A phenylalanine on a loop of the DUF3805 domain-containing protein from Flavobacterium is the landmark of this binding site, with four side chains of the starting nanobody gathered around it. From there the site runs across strands that mix charged and nonpolar residues, and on to a helical surface. All structures and binding outcomes here are computational predictions, and none comes from an assay.

Target sequence: MKQLNIPFKLGMQYDNWEFDLEVTKDRIEDCDSYIYMGKKFNKFLNYSKYKTELIFNLDVLEAVLISFENSNSDYNELSEIVNLKLNCFSETLENNEVKICRFVTKSNEVWILETTSNLYLLVSNIKYSLDIINSLLC

Starting nanobody (VHH): EVQLLESGGGEVQPGGSLRLSCAASGFTLSDYAPHWYRQAPGKQREWVSTIDESGKTYYAESVKGRFTISRDNAKNTLYLQMSSLRAEDTAVYYCARLEIKVPGLMVWGQGTLVTVKP

A model of the two together, with the target as the first chain:
């Protein structure tokens, strides 16, 4: 996602990254999940401690999930920065346990989700975004 | 119970117009940012338009200038005025609202079919 300085573009082929990917448990049906272990994405905005999961359907990148622990992250800071950089439609919902901010871009969705333990940023094809977010709420 | 009920779909010729309606019940429409989505046969679901709580409107590039979203708060109803219709606008149209308490995070209507005949 170029607007957020994320080097992974949805639609890219798996073999562009195959030496930098480590297999992990699949998150959603019909997709394969990998952790990015390479050196070309070791800083995101002002964060340097995070996990990057790449989610492929067949060999096509469909989602990028960035995970932070709450102790090293700030939902309000991240959501405000993303809002300024994307400058698009957004909506928020929250309850006592969860905060959600959703952005609709020209080609993708971007979600920010805070749970009790973690903060997540998802860049996803709309086909998969809700399933991925639901996997994090369980 | 939160419910959304679409109507107004049908067949039209290219260049024609239709007005879709979405009657909302179980919640106040103006407290949310309701959406129109569409799904053509064999394709993935596509965002079309949104009206936020303040009344600001947003459109997908493919429909900008041709479609107009609006709401009537007294009737608790969302509308989509479609004009200059093209064959690629053929789809089932859904109204939807983000909801944190349901599986899938969206409340969807049943959909209304729009067919633009060649």
């Amino acid at each position: 996602m170029k607007q957020l300085n994320i080097p992974f573009k949805l639609g890219m082929q798996y073999d562009n990254w195959e030496f930098d990917l480590e297999v992990t448990k699949d998150r959603i049906e019909d997709c394969d999940s990998y952790i990015y272990m390479g050196k070309k994405f070791n800083k995101f905005l002002n964060y340097s401690k995070y996990k990057t999961e790449l989610i492929f359907n067949l060999d096509v990148l469909e989602a990028v999930l960035i995970s932070f622990e709450n102790s090293n992250s700030d939902y309000n800071e991240l959501s405000e920065i993303v809002n300024l950089k994307l400058n698009c439609f957004s909506e928020t919902l929250e309850n006592n346990e969860v905060k959600i901010c959703r952005f609709v871009t020209k080609s993708n969705e971007v979600w920010i989700l805070e749970t009790t333990s973690n903060l997540y940023l998802l860049v996803s094809n709309i086909k998969y975004s809700l399933d991925i977010i639901n996997s994090l709420l369980c | 119970e939160v419910q959304l009920l679409e109507s107004g779909g049908g067949e039209v010729q290219p260049g024609g117009s239709l007005r879709l309606s979405c009657a909302a019940s179980g919640f106040t429409l103006s407290d949310y940012a309701p959406h129109w989505y569409r799904q053509a046969p064999g394709k993935q679901r596509e965002w079309v338009s949104t009206i936020d709580e303040s009344g600001k409107t947003y459109y997908a590039e493919s429909v900008k200038g041709r479609f107009t979203i609006s709401r009537d708060n007294a009737k608790n109803t969302l509308y989509l005025q479609m004009s200059s219709l093209r064959a690629e606008d053929t789809a089932v149209y859904y109204c939807a609202r983000l909801e944190i308490k349901v599986p899938g995070l969206m409340v969807w209507g049943q959909g209304t079919l729009v067919t633009v005949k060649p």

Residues are numbered sequentially along each chain, not by an antibody scheme. The landmark is target F89, surrounded by binder A33 and H35 from CDR1 and T50 and Y58 from CDR2. CDR3 covers the strands and helical surface with L98, I100, L105 and M106. Each variant makes one swap in the best design so far, the incumbent, and is compared with it.

## Variant 1: G104Y

Our calculations indicate that G104Y is about neutral toward complex formation. This CDR3 glycine only grazes target L130 and N134, and tyrosine merely brushes N134. Neighbouring binder residues gain contacts, including a hydrogen bond from the P103 backbone to target N134, while binder H35 loses its bond to target R102. Gains and losses may cancel, and the starting design stays.

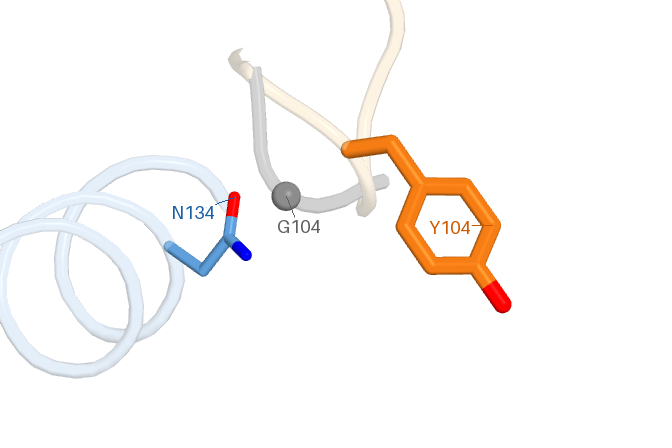
G104Y beside target N134, with the old side chain gray, the new one orange and the target's residues blue. In every panel, a dashed line is a polar contact in that particular model; the discussion ignores those that don't recur across predictions.

## Variant 2: L105H

With L105H on the binder, predicted affinity roughly matches the incumbent's. The CDR3 leucine lies against target I100, W111, L130, I133 and L137, whereas histidine just skims L130. The pose shifts, and among other changes binder W47 gains a backbone hydrogen bond with target K106. That rearrangement may offset the lost packing. The swap is not kept.

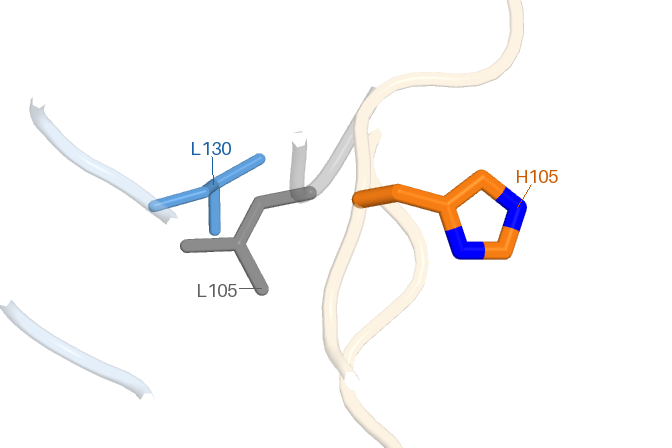
L105H near target L130, with the old binder laid onto the new pose.

## Variant 3: H35K

The H35K variant is expected to bind far less tightly than the incumbent. In CDR1, histidine rests on target F89 and hydrogen-bonds to both E91 and R102. With lysine, no reliable pose emerges. A histidine ring can both donate and accept hydrogen bonds, while lysine only donates and would bring positive charge near R102, a plausible reason for the loss. H35 stays.

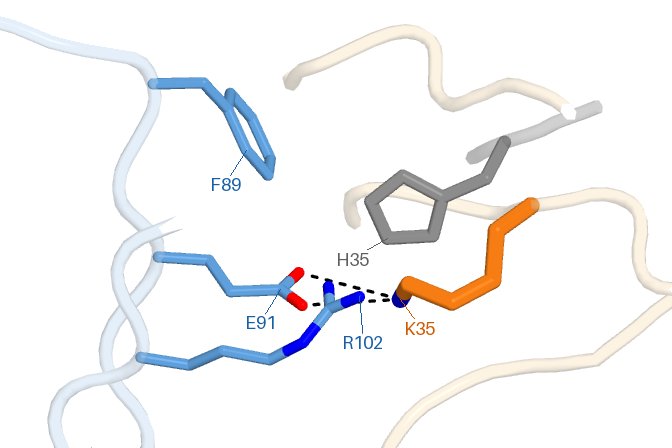
H35K with target F89, E91 and R102.

## Variant 4: A33M

Incorporating A33M is predicted to reduce affinity. The CDR1 alanine sits against target F89, and methionine keeps that contact while reaching E91. Binder I100 also picks up target N95, so extra contacts need not mean improvement. A long, flexible chain may be costly to order here, or may crowd E91. The swap is dropped.

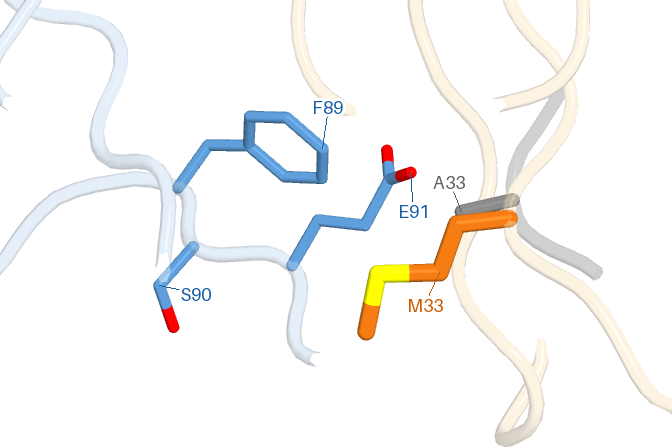
A33M with target F89, S90 and E91.

## Variant 5: D52R

Our calculations indicate that D52R disfavors complex formation. The CDR2 aspartate makes only glancing contact with target F89, and the arginine variant cannot be placed with confidence. Added length or reversed charge could be responsible, but the contacts do not settle it. The incumbent stands.

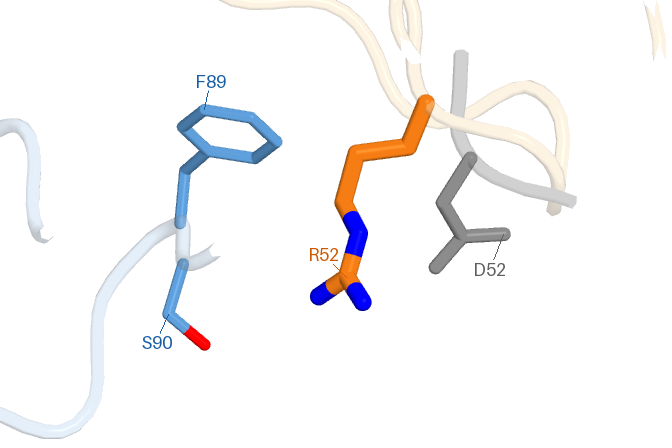
D52R near target F89 and S90.

## Variant 6: P103L

With P103L, computed affinity is about level with the incumbent's. This CDR3 proline lies at the fringe of target N134, and leucine is similarly loose against I133, N134 and L137. Binder I100 loses its contact with target V98. Position 103 seems too peripheral for leucine to bury much surface, and proline remains.

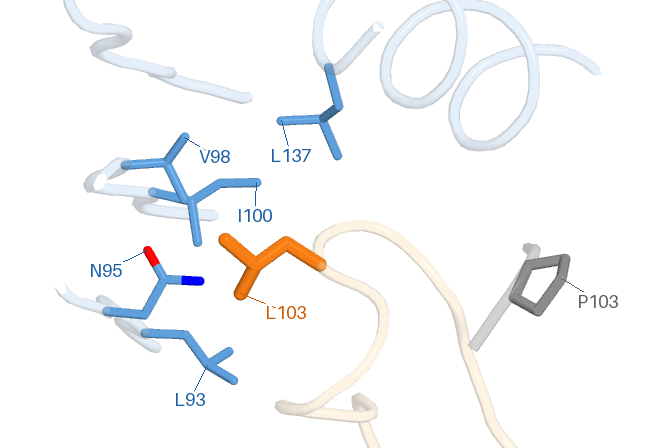
P103L with target L93, N95, V98, I100 and L137, the old binder laid onto the new pose.

## Variant 7: M106L

The M106L variant is expected to bind less tightly than the incumbent. Both side chains at this CDR3 position rest against target L130, so the contacts offer no explanation. Unbranched methionine may fit the surface in a way that branched leucine cannot. M106 is retained.

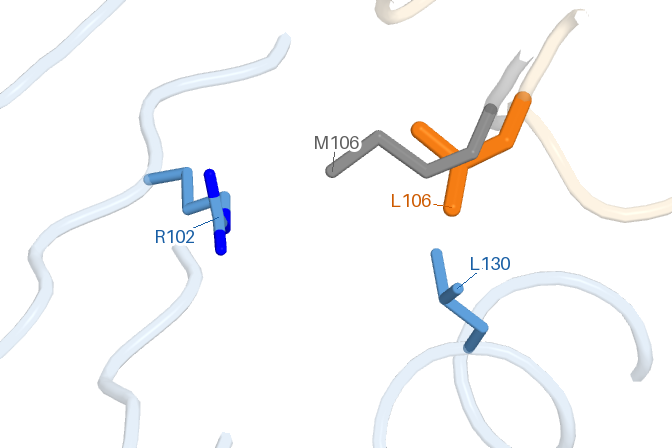
M106L with target R102 and L130.

## Variant 8: D52F

Incorporating D52F is predicted to reduce affinity sharply. Aspartate hardly reaches target F89, and although a second aromatic ring could in principle stack there, the variant has no dependable pose. Perhaps this part of CDR2 has no room for a rigid ring. The swap is set aside.

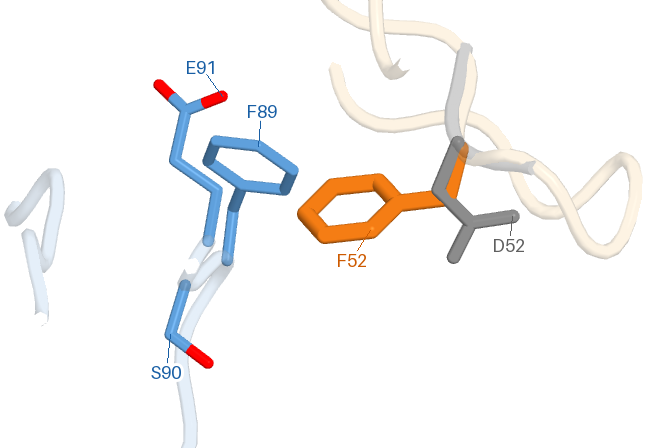
D52F with target F89, S90 and E91, the variant laid onto the earlier design's pose.

## Variant 9: H35D

Our calculations indicate that H35D disfavors complex formation. Histidine engages target F89, E91 and R102 together, while aspartate leaves the pose uncertain. A carboxylate could pair with R102 but would tend to repel E91. Taken with the lysine result, this suggests that neither charge replaces a ring able to serve both partners. H35 stays.

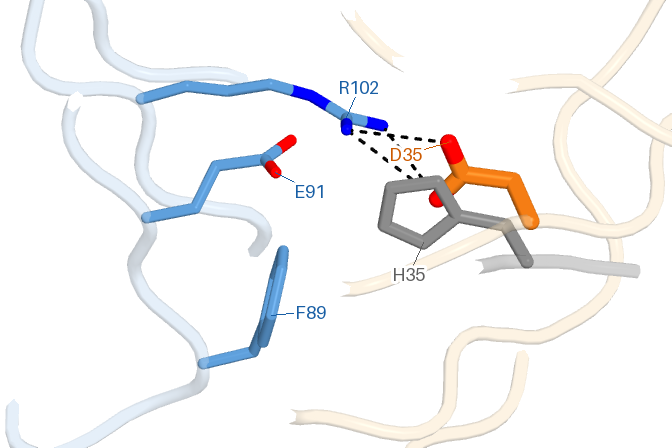
H35D with target F89, E91 and R102.

## Variant 10: D52L

With D52L, predicted affinity falls below the incumbent's. Leucine settles against target F89 and V104, where aspartate only brushed F89. However, the pose shifts: binder T50 leaves F89, W47 leaves V104, and H35 loses its hydrogen bond to target E91. New contacts from binder Y58 to target T105 and K106 apparently do not repay that disruption. D52 is kept.

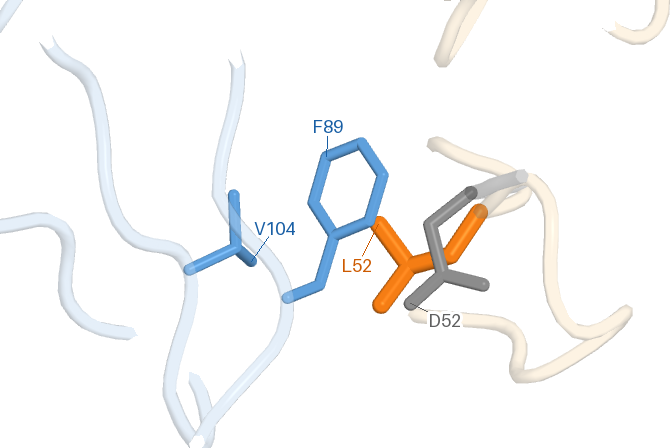
D52L with target F89 and V104, the old binder laid onto the new pose.

## Variant 11: A33P

The A33P variant is expected to bind more tightly, and it becomes the incumbent. Proline lies against target F89 just as alanine does, so no new partner explains the gain. Its compact ring may add nonpolar surface and steady the CDR1 backbone without the length of methionine.

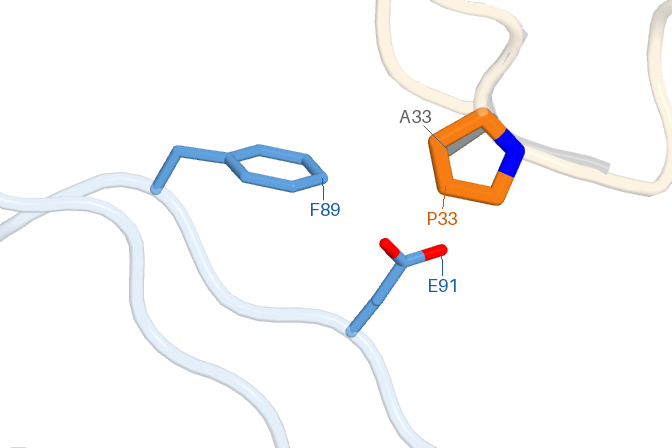
A33P with target F89 and E91.

## Variant 12: Y58R

Incorporating Y58R is predicted to reduce affinity greatly. The CDR2 tyrosine leans on target F89. Arginine touches both C88 and F89, and binder D52 also closes on F89. Despite this wider reach, a flexible, charged chain is probably a poor substitute for an aromatic face on a nonpolar patch. The swap is discarded.

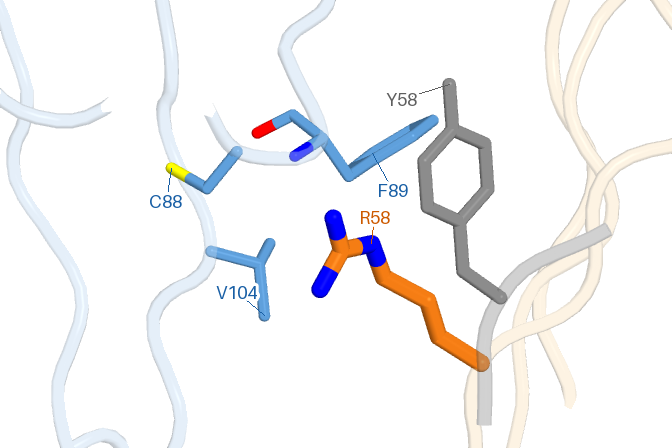
Y58R with target C88, F89 and V104.

## Variant 13: Y58W

Our calculations indicate that Y58W favors complex formation. Tryptophan keeps tyrosine's contact with target F89 and extends to C88, although binder I100 loses target V98. Arginine reaches the same two residues, so the benefit probably comes from covering them with a broad, rigid aromatic surface. Y58W joins A33P in the incumbent.

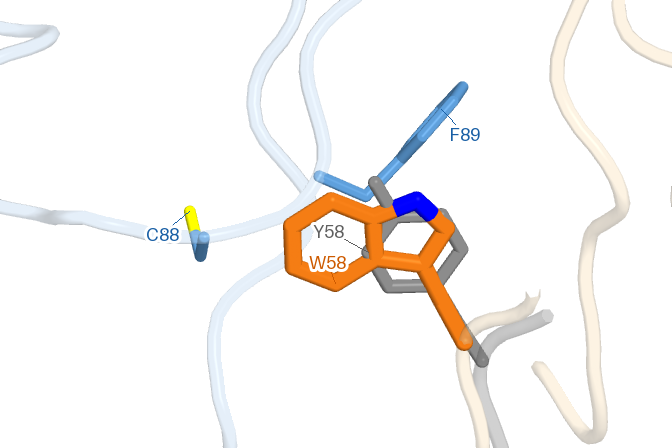
Y58W with target C88 and F89.

## Variant 14: P33G

With P33G, computed affinity drops far below the incumbent's. Proline's packing against target F89 dwindles to a faint touch, and binder framework residues Y37 and W47 lose their packing on target I126 and V104, respectively. Glycine removes the side chain and frees the backbone, either of which could loosen the wider interface. P33 remains.

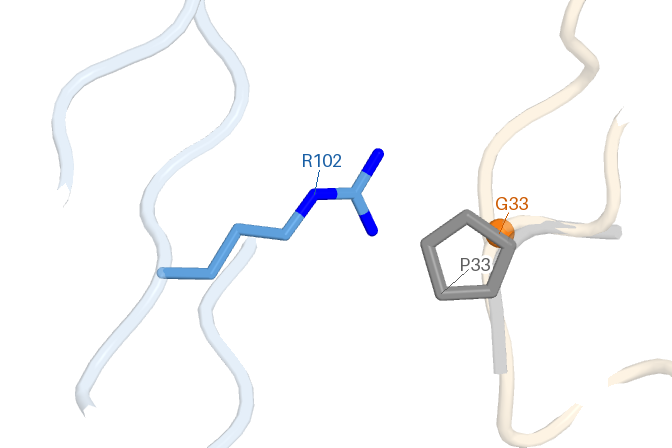
P33G with target R102, the old binder laid onto the new pose.

## Variant 15: I100W

The I100W variant is expected to bind about as well as the incumbent. The binder's CDR3 isoleucine meets target L93, E94 and I100. Tryptophan gives up E94 and adds N95, V98 and L137, while binder Y32 loses target L93. The site appears to accommodate the larger ring without rewarding it, and isoleucine stays.

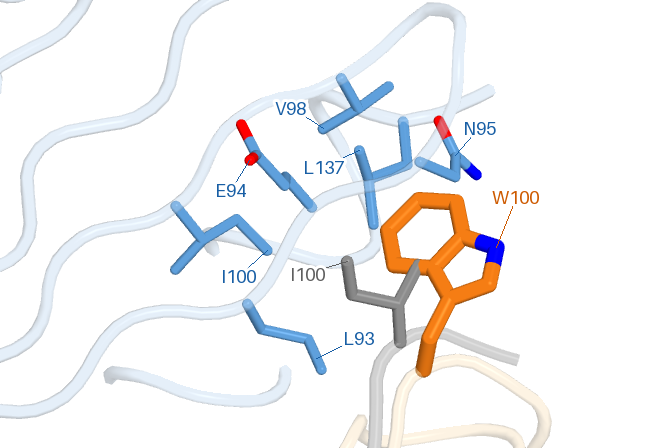
Binder I100W with target L93, E94, N95, V98, I100 and L137.

## Variant 16: W58E

Incorporating W58E is predicted to cut affinity steeply. Glutamate still reaches target F89 but loses tryptophan's contact with C88, while binder I100 regains target V98. Both a positive and a negative side chain have now fared badly at position 58, strengthening the inference that this patch prefers an aromatic partner. W58 is retained.

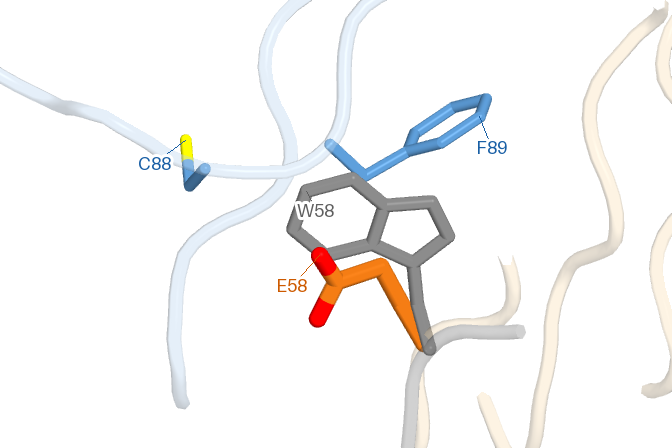
W58E with target C88 and F89.

## Variant 17: L98V

Our calculations indicate that L98V disfavors complex formation. The CDR3 leucine spans target E91, L93 and W111 on the strands. Shorter valine keeps the first two but touches R102 in place of W111. Binder Y32 and Y37 also lose their packing on target L93 and I126. Leucine's extra reach seems to matter, and it stays.

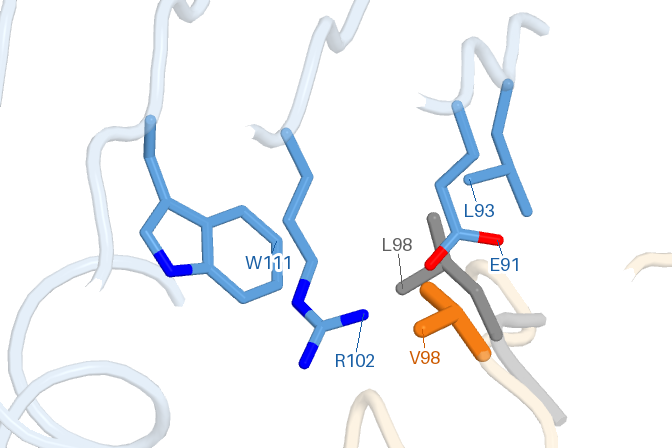
L98V with target E91, L93, R102 and W111.

## Variant 18: L105P

With L105P, predicted affinity rises above the incumbent's. In the incumbent's model, this leucine contacts only target I133 and L137, whereas proline nestles against W111, L130 and I133. Binder I100, V102 and W108 also gain contacts with target V98, C138 and L130, respectively. Proline may hold CDR3 in a shape that seats several residues at once. The swap is carried forward.

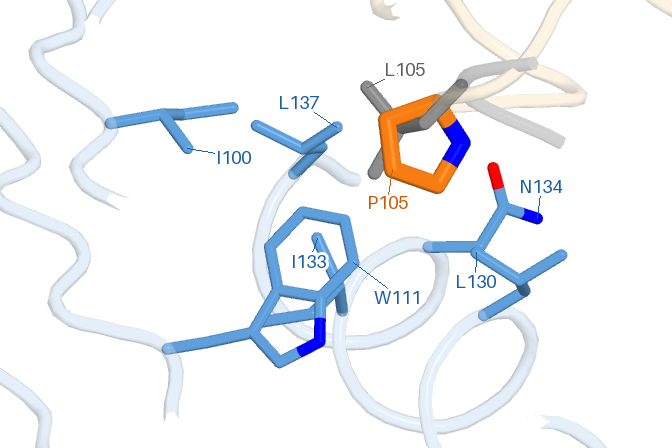
L105P with target I100, W111, L130, I133, N134 and L137.

## What the target wants

The best design overall is A33P+Y58W+L105P. It is predicted to bind far better than the start, and its interface is modelled with confidence.

Final sequence: EVQLLESGGGEVQPGGSLRLSCAASGFTLSDYPPHWYRQAPGKQREWVSTIDESGKTWYAESVKGRFTISRDNAKNTLYLQMSSLRAEDTAVYYCARLEIKVPGPMVWGQGTLVTVKP

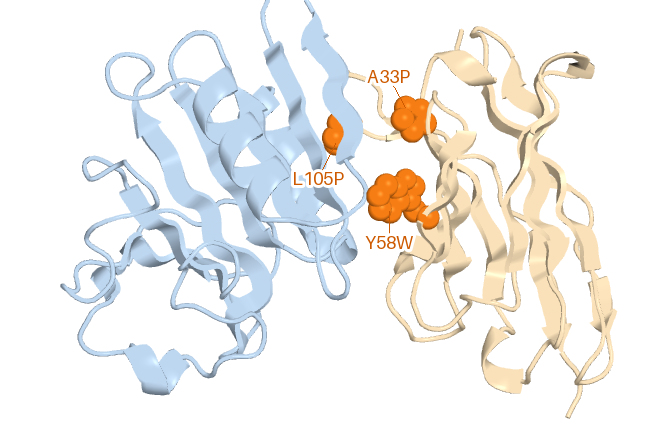
The whole final complex, with the target pale blue, the binder pale orange and the side chains that differ from the start as orange spheres.

Around target F89, the predictions favor rings of the appropriate size: a compact proline at binder position 33, a broad tryptophan at 58 that also covers target C88, and a histidine at 35 that bridges target E91 and R102. Aspartate is preferred at 52 over every replacement tried, despite making little contact.

Across the strands and helical surface, they favor a nonpolar CDR3, with leucine at 98 reaching target W111, proline at 105, and methionine at 106 against target L130. Binder positions 100, 103 and 104 each tolerate the larger residue tried, without benefit. Framework Y37 hydrogen-bonds to target R102 and E109, and W47 covers target V104, though no variant tests either directly.

The predictions argue against charged side chains at binder positions 35 and 58, glycine or a long chain at 33, extra bulk at 52, a shorter chain at 98 and leucine at 106. Here they favor close fit, and probably backbone rigidity, over simply touching more of the target.